# Mutating a minibinder against the ribonuclease P protein component from Lolliginicoccus

Target, the ribonuclease P protein component from Lolliginicoccus (possibly one domain of it): MLPQRYRLRSSHDFSVVVRRGTKTKQRDLVLYAHPRDSETTMIHGPRVGLIVSKSVGNAVGRHRVSRMLRHAFLFDTTNLDLDADVVIRALPSAGSATTAALAEQIRRGIAIVSHRGSLR

Starting design, a 70-residue minibinder: DEDEDEEDLVVLALAFGDMYADGSEDIEFEDDKDLYAFGSLLANAAVIVGDRETIRTAMDAFLEYLQNRQ

Folding the sequences together gives this model.
């Protein structure tokens, strides 16, 4: 599973990424990314935050989607080289997606937000 | 685009309320900074929406979360 050091959890940090980052809407998720402050210390790699609300399903379904998103992020281990904060918001359709489909959407989303300049 | 940014704020406020009410491990309050950040998010969303009932659900979920932290 995604190690704790790669997890973005505070509401302040989520808000910064959503308000100031670059976003791209995919089929089953929205991906936001914001570059990390260069003064940020010895910690390297991404911080990944998940937004899975009641629009996705009941508690069991939301836990399942959260697990799928964490696994999907790790499908491409080059994602661990990213030096940015990433927020992934599940759309209601995420409960019907496969982990592989979510992983492709995450890969595509990172590529899009990187080219749009937030991570340059 | 101004409308898209405002919609994201409302969506975020509602989602945080849901997640706090569920006791989600995907989000937490670490300190007073997080508390102020969420309060500010709710206030901004309330101004954007202009309808306190839409925001009330997120506010009630937040207050319930605070009561359950004991």
């Amino acid at each position: 599973m995604l190690p704790q050091r790669y997890r973005l959890r505070s509401s302040h940090d989520f808000s910064v990424v959503v308000r100031r980052g670059t976003k791209t809407k995919q089929r089953d998720l929205v991906l936001y990314a914001h570059p990390r402050d260069s003064e940020t210390t010895m910690i390297h790699g991404p911080r990944v935050g998940l937004i899975v609300s009641k629009s996705v399903g009941n508690a069991v379904g939301r836990h399942r989607v959260s697990r799928m998103l964490r696994h999907a992020f790790l499908f491409d281990t080059t994602n661990l080289d990213l030096d940015a904060d990433v927020v992934i918001r599940a759309l209601p359709s995420a409960g019907s997606a496969t982990t592989a489909a979510l992983a492709e959407q995450i890969r595509r989303g990172i590529a899009i937000v990187s080219h749009r300049g937030s991570l340059r | 685009d101004e409308d898209e940014d405002e919609e994201d704020l409302v969506v975020l406020a509602l989602a945080f309320g849901d997640m706090y009410a569920d006791g989600s491990e995907d989000i937490e309050f670490e300190d007073d900074k997080d508390l102020y950040a969420f309060g500010s998010l709710l206030a901004n969303a309330a101004v954007i929406v202009g309808d306190r009932e839409t925001i009330r659900t997120a506010m009630d979920a937040f207050l319930e979360y605070l009561q359950n932290r004991q």

Every structure and every effect on binding described here is computed; nothing has been measured.

## D8M/I27H

This variant replaces an acid in the binder's first helix, D8M, and a hydrophobic loop residue, I27H. It scores below the template, which stays as it was. In the template, D8 forms a salt bridge with K23, on a strand of the target, while I27 only grazes R9 and S11. Neither new side chain is placed with confidence. The likeliest cost is at position 8, since methionine has no charge to offer a lysine, though the two mutations are not separated here.

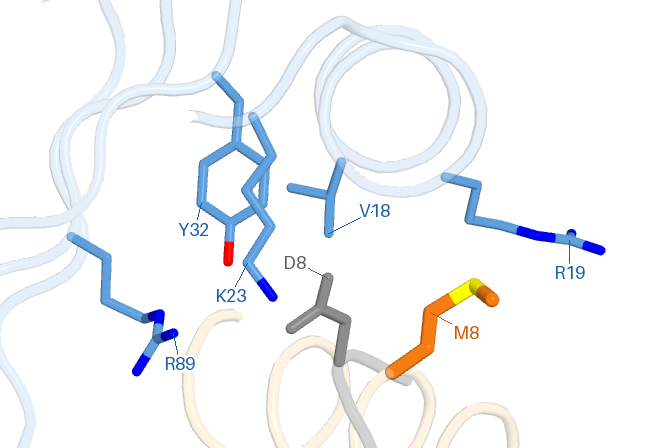
Close-up of D8M, with the old side chain in gray, the new one in orange and target residues V18, R19, K23, Y32 and R89 in blue. The close-ups each come from a single predicted structure, whose polar contacts are dashed; the description keeps to bonds found in a majority of the models.

## L12P/E28K

Here L12P falls in the middle of helix 1 and E28K in the loop that follows it. The modelled interface deteriorates, and the template is kept. L12 packs against the target's V18. E28 lies against R9, pairing with it backbone to backbone and through a salt bridge. With the mutations, the model no longer settles on a position for either residue. Both changes look unfavourable on chemical grounds: proline disrupts helices, and lysine brings a positive charge up to an arginine. Their shares of the loss cannot be told apart.

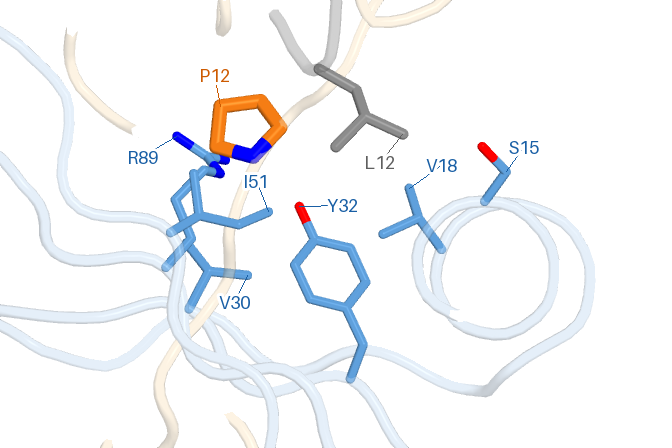
Close-up of L12P, laid onto the earlier design's pose, with target residues S15, V18, V30, Y32, I51 and R89.

## F16I/E25L/I27A

Three mutations come together: F16I in helix 1, and E25L and I27A in the loop. Predicted binding is reduced, so none is carried forward. F16 packs on S11 and F14 of the target, E25 hydrogen-bonds to R9 through its own backbone, and I27 makes only light contact with R9 and S11. None of the replacements has a reliable modelled position. A plausible reason is the loss of aromatic surface opposite F14, but E25L also removes a negative charge near R9, and the variant does not say which matters more.

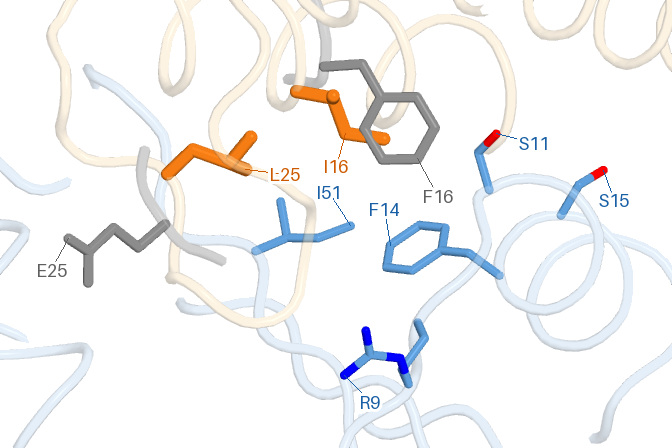
Close-up of F16I and E25L, with target residues R9, S11, F14, S15 and I51.

## F16I/D34Q/F38Y

F16I appears again, now with two mutations in helix 2, D34Q and F38Y. The variant is inferior by the score, and the template is unchanged. Besides the packing of F16 on S11 and F14, the template has D34 hydrogen-bonded to S10 and, through its backbone, to S11; F38 merely brushes S11. The model is unsure where all three new residues sit. Glutamine is longer than aspartate and uncharged, so it may not reproduce the close fit at S10, but F16I could equally account for the drop.

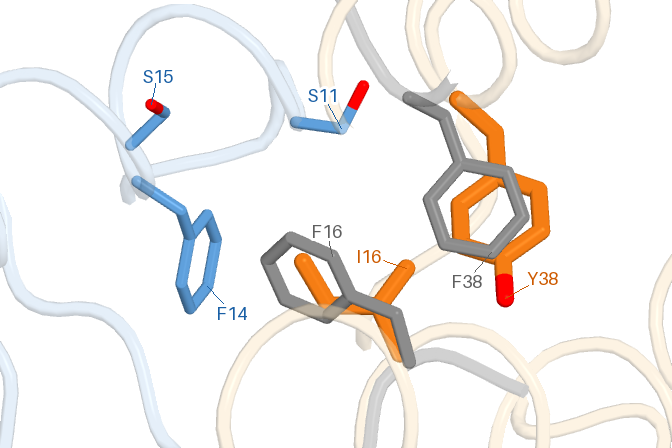
Close-up of F16I and F38Y, with target residues S11, F14 and S15.

## K33F

A single mutation, K33F, sits near the start of helix 2. The variant scores below the template, which is retained. K33 packs on H12, a helical residue of the target, and the phenylalanine that replaces it has no dependable modelled contact there. With nothing else altered, the loss belongs to this mutation. One reading is that a rigid, greasy ring suits the polar surroundings of H12 less well than lysine's long, flexible, charged chain.

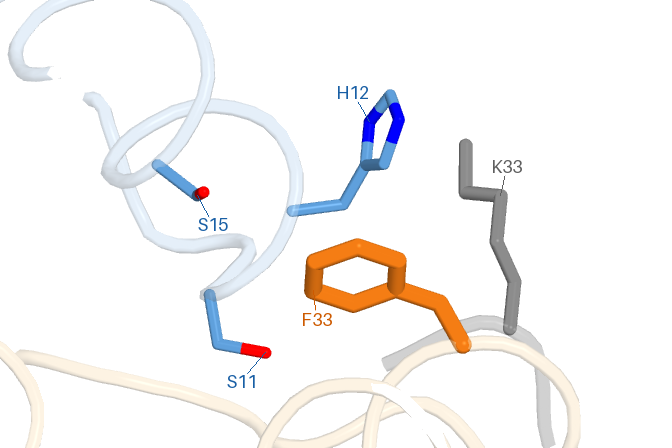
Close-up of K33F, with target residues S11, H12 and S15.

## D8T/L12I

This variant returns to two helix 1 positions with milder replacements, D8T and L12I. Predicted affinity decreases, and the template stands. D8 has its salt bridge with K23 and L12 its packing on V18; the model cannot confidently assign either contact to the new residues. Threonine is polar but uncharged, so the loss of charge opposite K23 is a reasonable explanation. L12I keeps the hydrophobic character and changes only the shape, yet its contribution remains open.

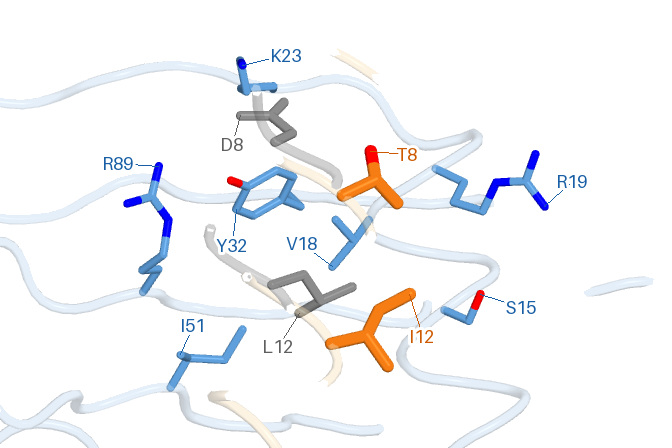
Close-up of D8T and L12I, with target residues S15, V18, R19, K23, Y32, I51 and R89.

## V11A/F16Q/Y20V

Three helix 1 residues change at once: V11A, F16Q and Y20V. The modelled interface is worse than the template's, and the mutations are dropped. In the template, V11 packs on R89, F16 on S11 and F14, and Y20 lightly touches S11. After the change, confidence in the placement of all three is lost. Glutamine puts a polar group where F16 had an aromatic ring facing F14, which probably hurts, but this combination does not show what V11A or Y20V does alone.

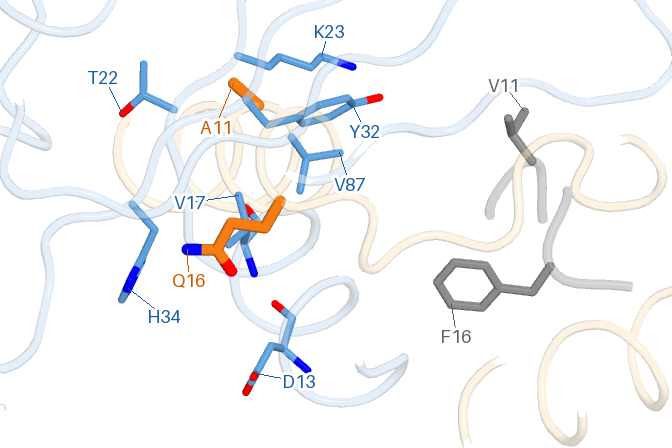
Close-up of F16Q and V11A, laid onto the earlier design's pose, with target residues D13, V17, T22, K23, Y32, H34 and V87.

## N44L

N44L is a lone mutation in helix 2. It is inferior by the score, and N44 stays. The asparagine makes only slight contact with R19 of the target, and the model gives no trustworthy position for the leucine. Swapping a polar side chain for a hydrophobic one beside a charged arginine may be unfavourable, but so small a starting contact explains the result only weakly.

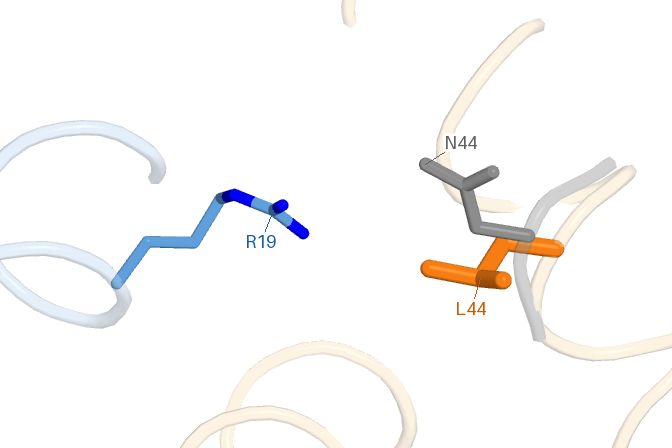
Close-up of N44L, laid onto the earlier design's pose, with target residue R19.

## E4S/D18R/E28P

The mutations here are E4S and D18R in helix 1 and E28P in the loop. Predicted binding is weaker than the template's, so all three are set aside. E4 scarcely reaches K23, whereas D18 packs on K54 and its side chain hydrogen-bonds to that residue's backbone. E28 has its backbone pairing and salt bridge with R9. The model supports none of these contacts for the new residues. Charge offers a simple explanation: two acids are lost, and an arginine arrives next to a lysine. The separate effects are not resolved.

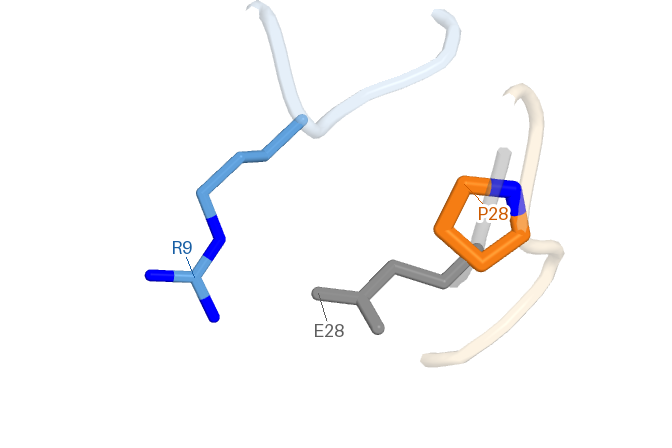
Close-up of E28P, with target residue R9.

## V11A

V11A is now tested by itself. It scores above the template and becomes the new one. V11 packs on R89, a strand residue of the target; A11 touches it only lightly. The improvement therefore comes with less contact, not more, and the contacts do not explain it. Perhaps a smaller side chain simply sits more comfortably beside the bulky arginine. The result also indicates that, in the earlier triple mutant, the loss is more likely to lie with F16Q, Y20V or the combination than with V11A.

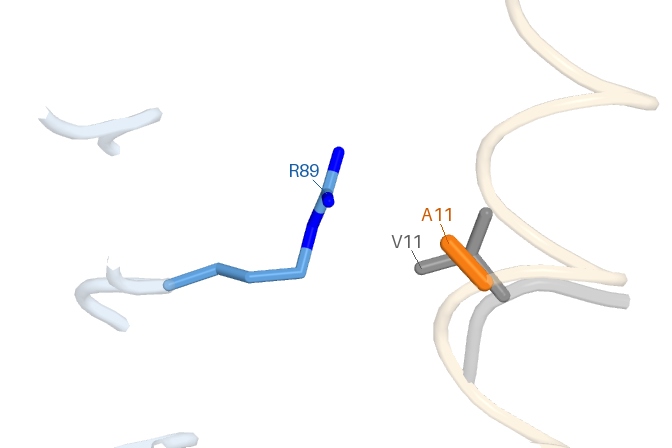
Close-up of V11A, with target residue R89.

## L41I

The next variant carries L41I, in helix 2, on top of V11A. Its score falls far below the template's, and leucine is kept. L41 makes just a glancing contact with R19, and the isoleucine is not modelled with confidence. The two side chains are equally hydrophobic and the same size, differing only in shape, so neither chemistry nor the slight original contact accounts for so large a drop.

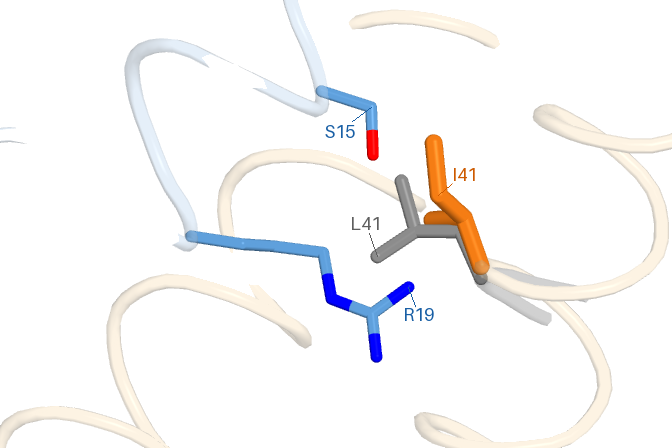
Close-up of L41I, with target residues S15 and R19.

## E25D/K33R/Y65L

Three mutations arrive together: E25D in the loop, K33R in helix 2 and Y65L in helix 3. The modelled interface improves by a wide margin, and all three join V11A in the template. In that template E25 only skims R9. D25 gains salt bridges with both R7 and R9, along with hydrogen bonds from its own backbone to each. R33 packs on H12 as K33 did, and position 65 is away from the target before and after. Elsewhere, Y20 now packs on S11. The new acid-to-arginine pairs are the most visible gain, and aspartate's shorter chain may suit this spot better, but no variant isolates E25D from its companions.

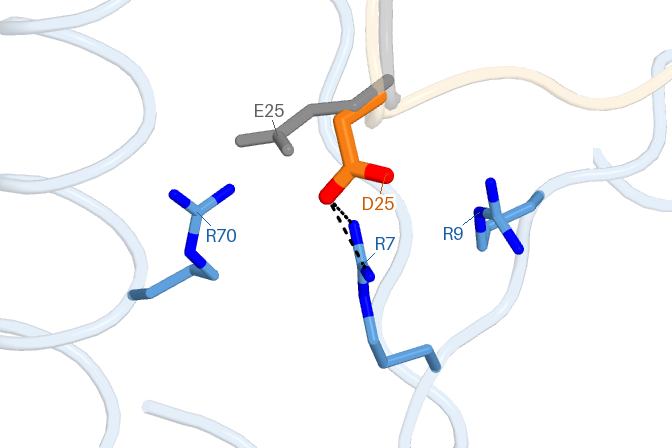
Close-up of E25D, with target residues R7, R9 and R70.

## A15L/I27V/L41T

This variant combines A15L in helix 1, I27V in the loop and L41T in helix 2. It ranks far below the template, which does not change. A15 lies lightly against I51 and S53, I27 packs on F14, and L41 barely meets S15 and R19. The model commits to no position for any of the replacements. Leucine is much larger than alanine and may crowd the surface near I51 and S53, although the other two mutations could also contribute.

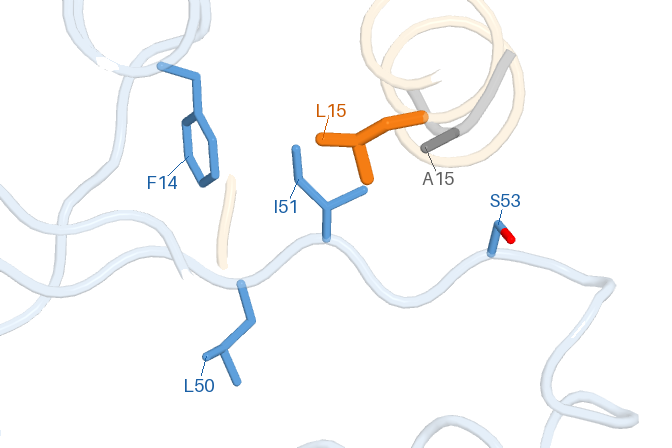
Close-up of A15L, with target residues F14, L50, I51 and S53.

## A15L/F29V

A15L recurs, this time with F29V in the loop. Predicted binding is again strongly reduced, and the template remains. Here the leucine is placed with confidence and packs on I51, a contact that looks favourable in isolation. Around it, however, M19 loses its packing on I51, and D18 loses its packing on S53 and its hydrogen bond to the backbone of K54, gaining a salt bridge with K54 instead. I27 also picks up packing on S11. F29 has no steady contact with the target, nor does V29. The added bulk at position 15 seems to displace its neighbours.

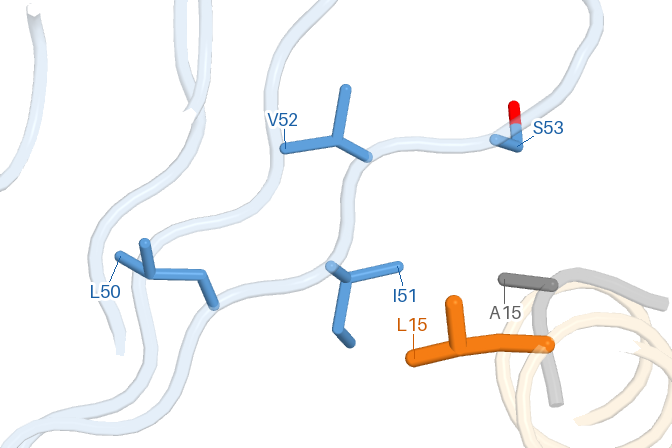
Close-up of A15L, with target residues L50, I51, V52 and S53.

## D1S/L41T

D1S, at the binder's first residue, is paired with L41T in helix 2. The variant is superior by the score, and both mutations enter the template. Position 1 has no steady target contact with either residue. T41 still lightly touches S15 but no longer R19, while nearby L12 exchanges its packing on I51 for packing on S15. A small polar threonine may be more at home beside a serine than leucine is, but D1S changes at the same time and the credit cannot be divided.

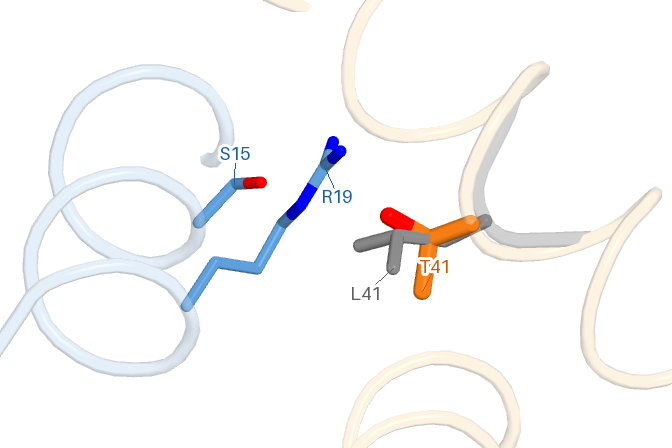
Close-up of L41T, with target residues S15 and R19.

## F29V/D31S

These two mutations, F29V and D31S, lie in the loop before helix 2. The score is essentially level with the template's, so neither is adopted. Neither position has a steady contact with the target, before or after. With no interface chemistry altered, little change is to be expected.

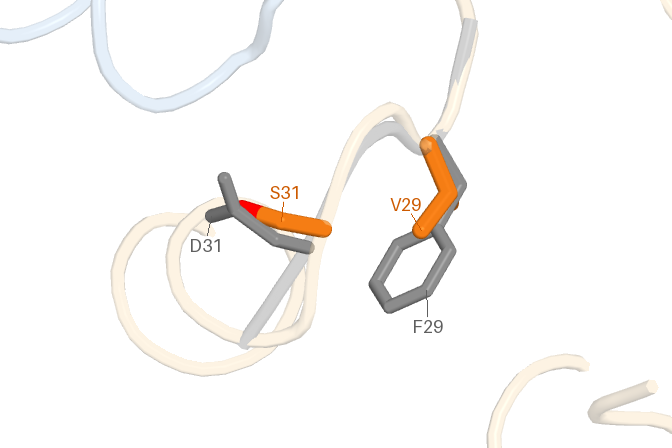
Close-up of F29V and D31S, with no target residue near enough to be drawn.

## F29V

F29V now stands alone against the same template. Predicted binding is unchanged, and phenylalanine stays. Neither side chain has a steady contact with the target, which fits the flat result. It also makes F29V an unlikely cause of the large loss seen when it accompanied A15L.

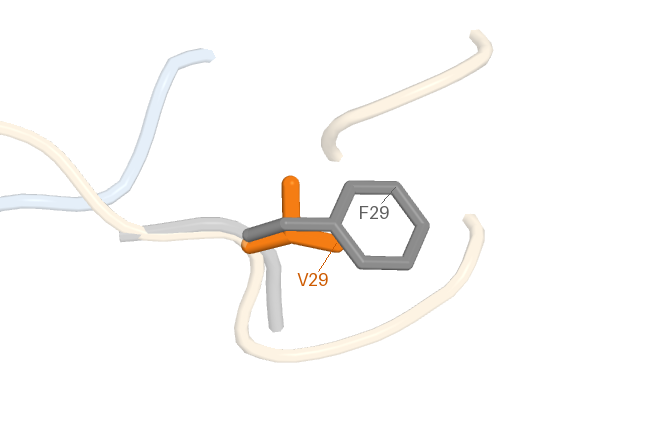
Close-up of F29V, with no target residue near enough to be drawn.

## D5E/A46M/L63T

The mutations are D5E in helix 1, A46M in helix 2 and L63T in helix 3. Together they leave the score about where it was, and the template is not replaced. D5 makes a faint contact with K23 that E5 does not keep, while positions 46 and 63 are clear of the target throughout. D22 gains a salt bridge with K54. That may offset the small loss at K23, though compensating effects among the three cannot be excluded.

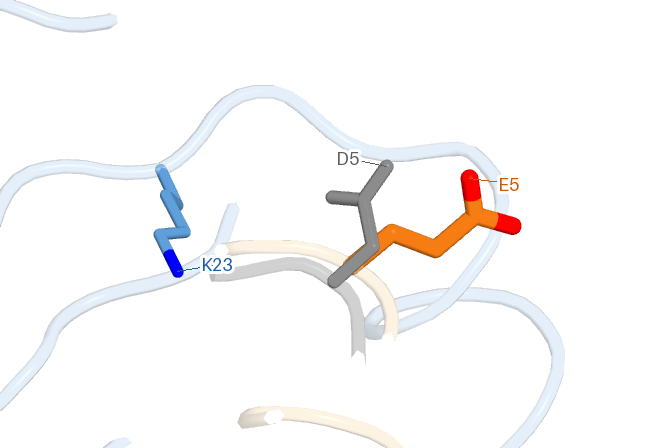
Close-up of D5E, with target residue K23.

## The best design

The highest-scoring design is the template set by D1S/L41T. It carries six mutations relative to the start, D1S, V11A, E25D, K33R, L41T and Y65L, and it scores far above the starting design, with a confidently modelled interface.

Best design: SEDEDEEDLVALALAFGDMYADGSDDIEFEDDRDLYAFGSTLANAAVIVGDRETIRTAMDAFLELLQNRQ

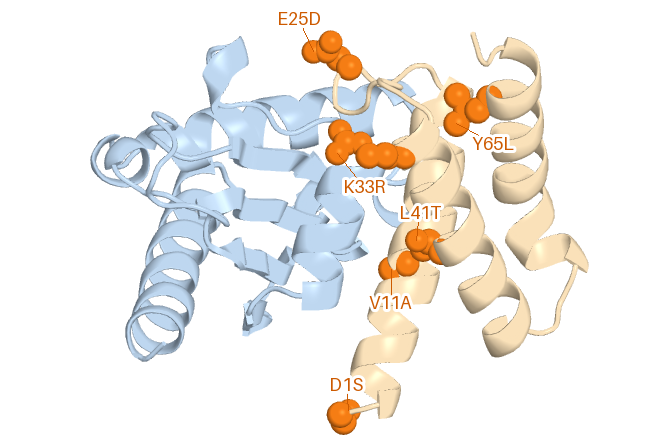
The whole final complex, with the target in pale blue, the binder in pale orange and the side chains that differ from the start shown as orange spheres.

## What this target wants from a binder

The target presents many basic residues, and the predictions favor answering them with acids. In the best design, D8 pairs with K23 and R89, D22 with R62, D25 with R7 and R9, D26 with R7 and R70, and E28 with R9. Variants that remove the charge at position 8, or remove or reverse it at position 28, all score lower, though always alongside other mutations. At position 25, aspartate appears in the largest improvement, also in company. D22 and D26 are never mutated, so their importance is inferred from contacts alone.

Between the charges, helix 1 needs hydrophobic side chains: L12 against S15 and V18, and an aromatic F16 against S11 and F14. Isoleucine or proline at 12, and isoleucine or glutamine at 16, occur only in lower-scoring variants, again never alone. Small residues suit two neighbouring positions. Alanine at 11 is better than valine on its own evidence, and leucine at 15 accompanies a large loss both times, once beside a mutation that looks neutral by itself.

On helix 2, position 33 favors a long, basic chain against H12. Lysine and arginine both pack there, while phenylalanine alone lowers the score. D34, which holds S10 and S11, is best left as an acid, though its one replacement is tested only in a group. Position 41 is sensitive in a way its light contacts do not explain: isoleucine is much worse, while threonine appears in both a better and a far worse variant. Asparagine is preferred to leucine at 44.

What to avoid, then, is positive charge facing the arginines and lysines, lost aromatic surface at 16, and extra bulk at 15. Position 29, which lies off the interface, tolerates change but offers no predicted gain.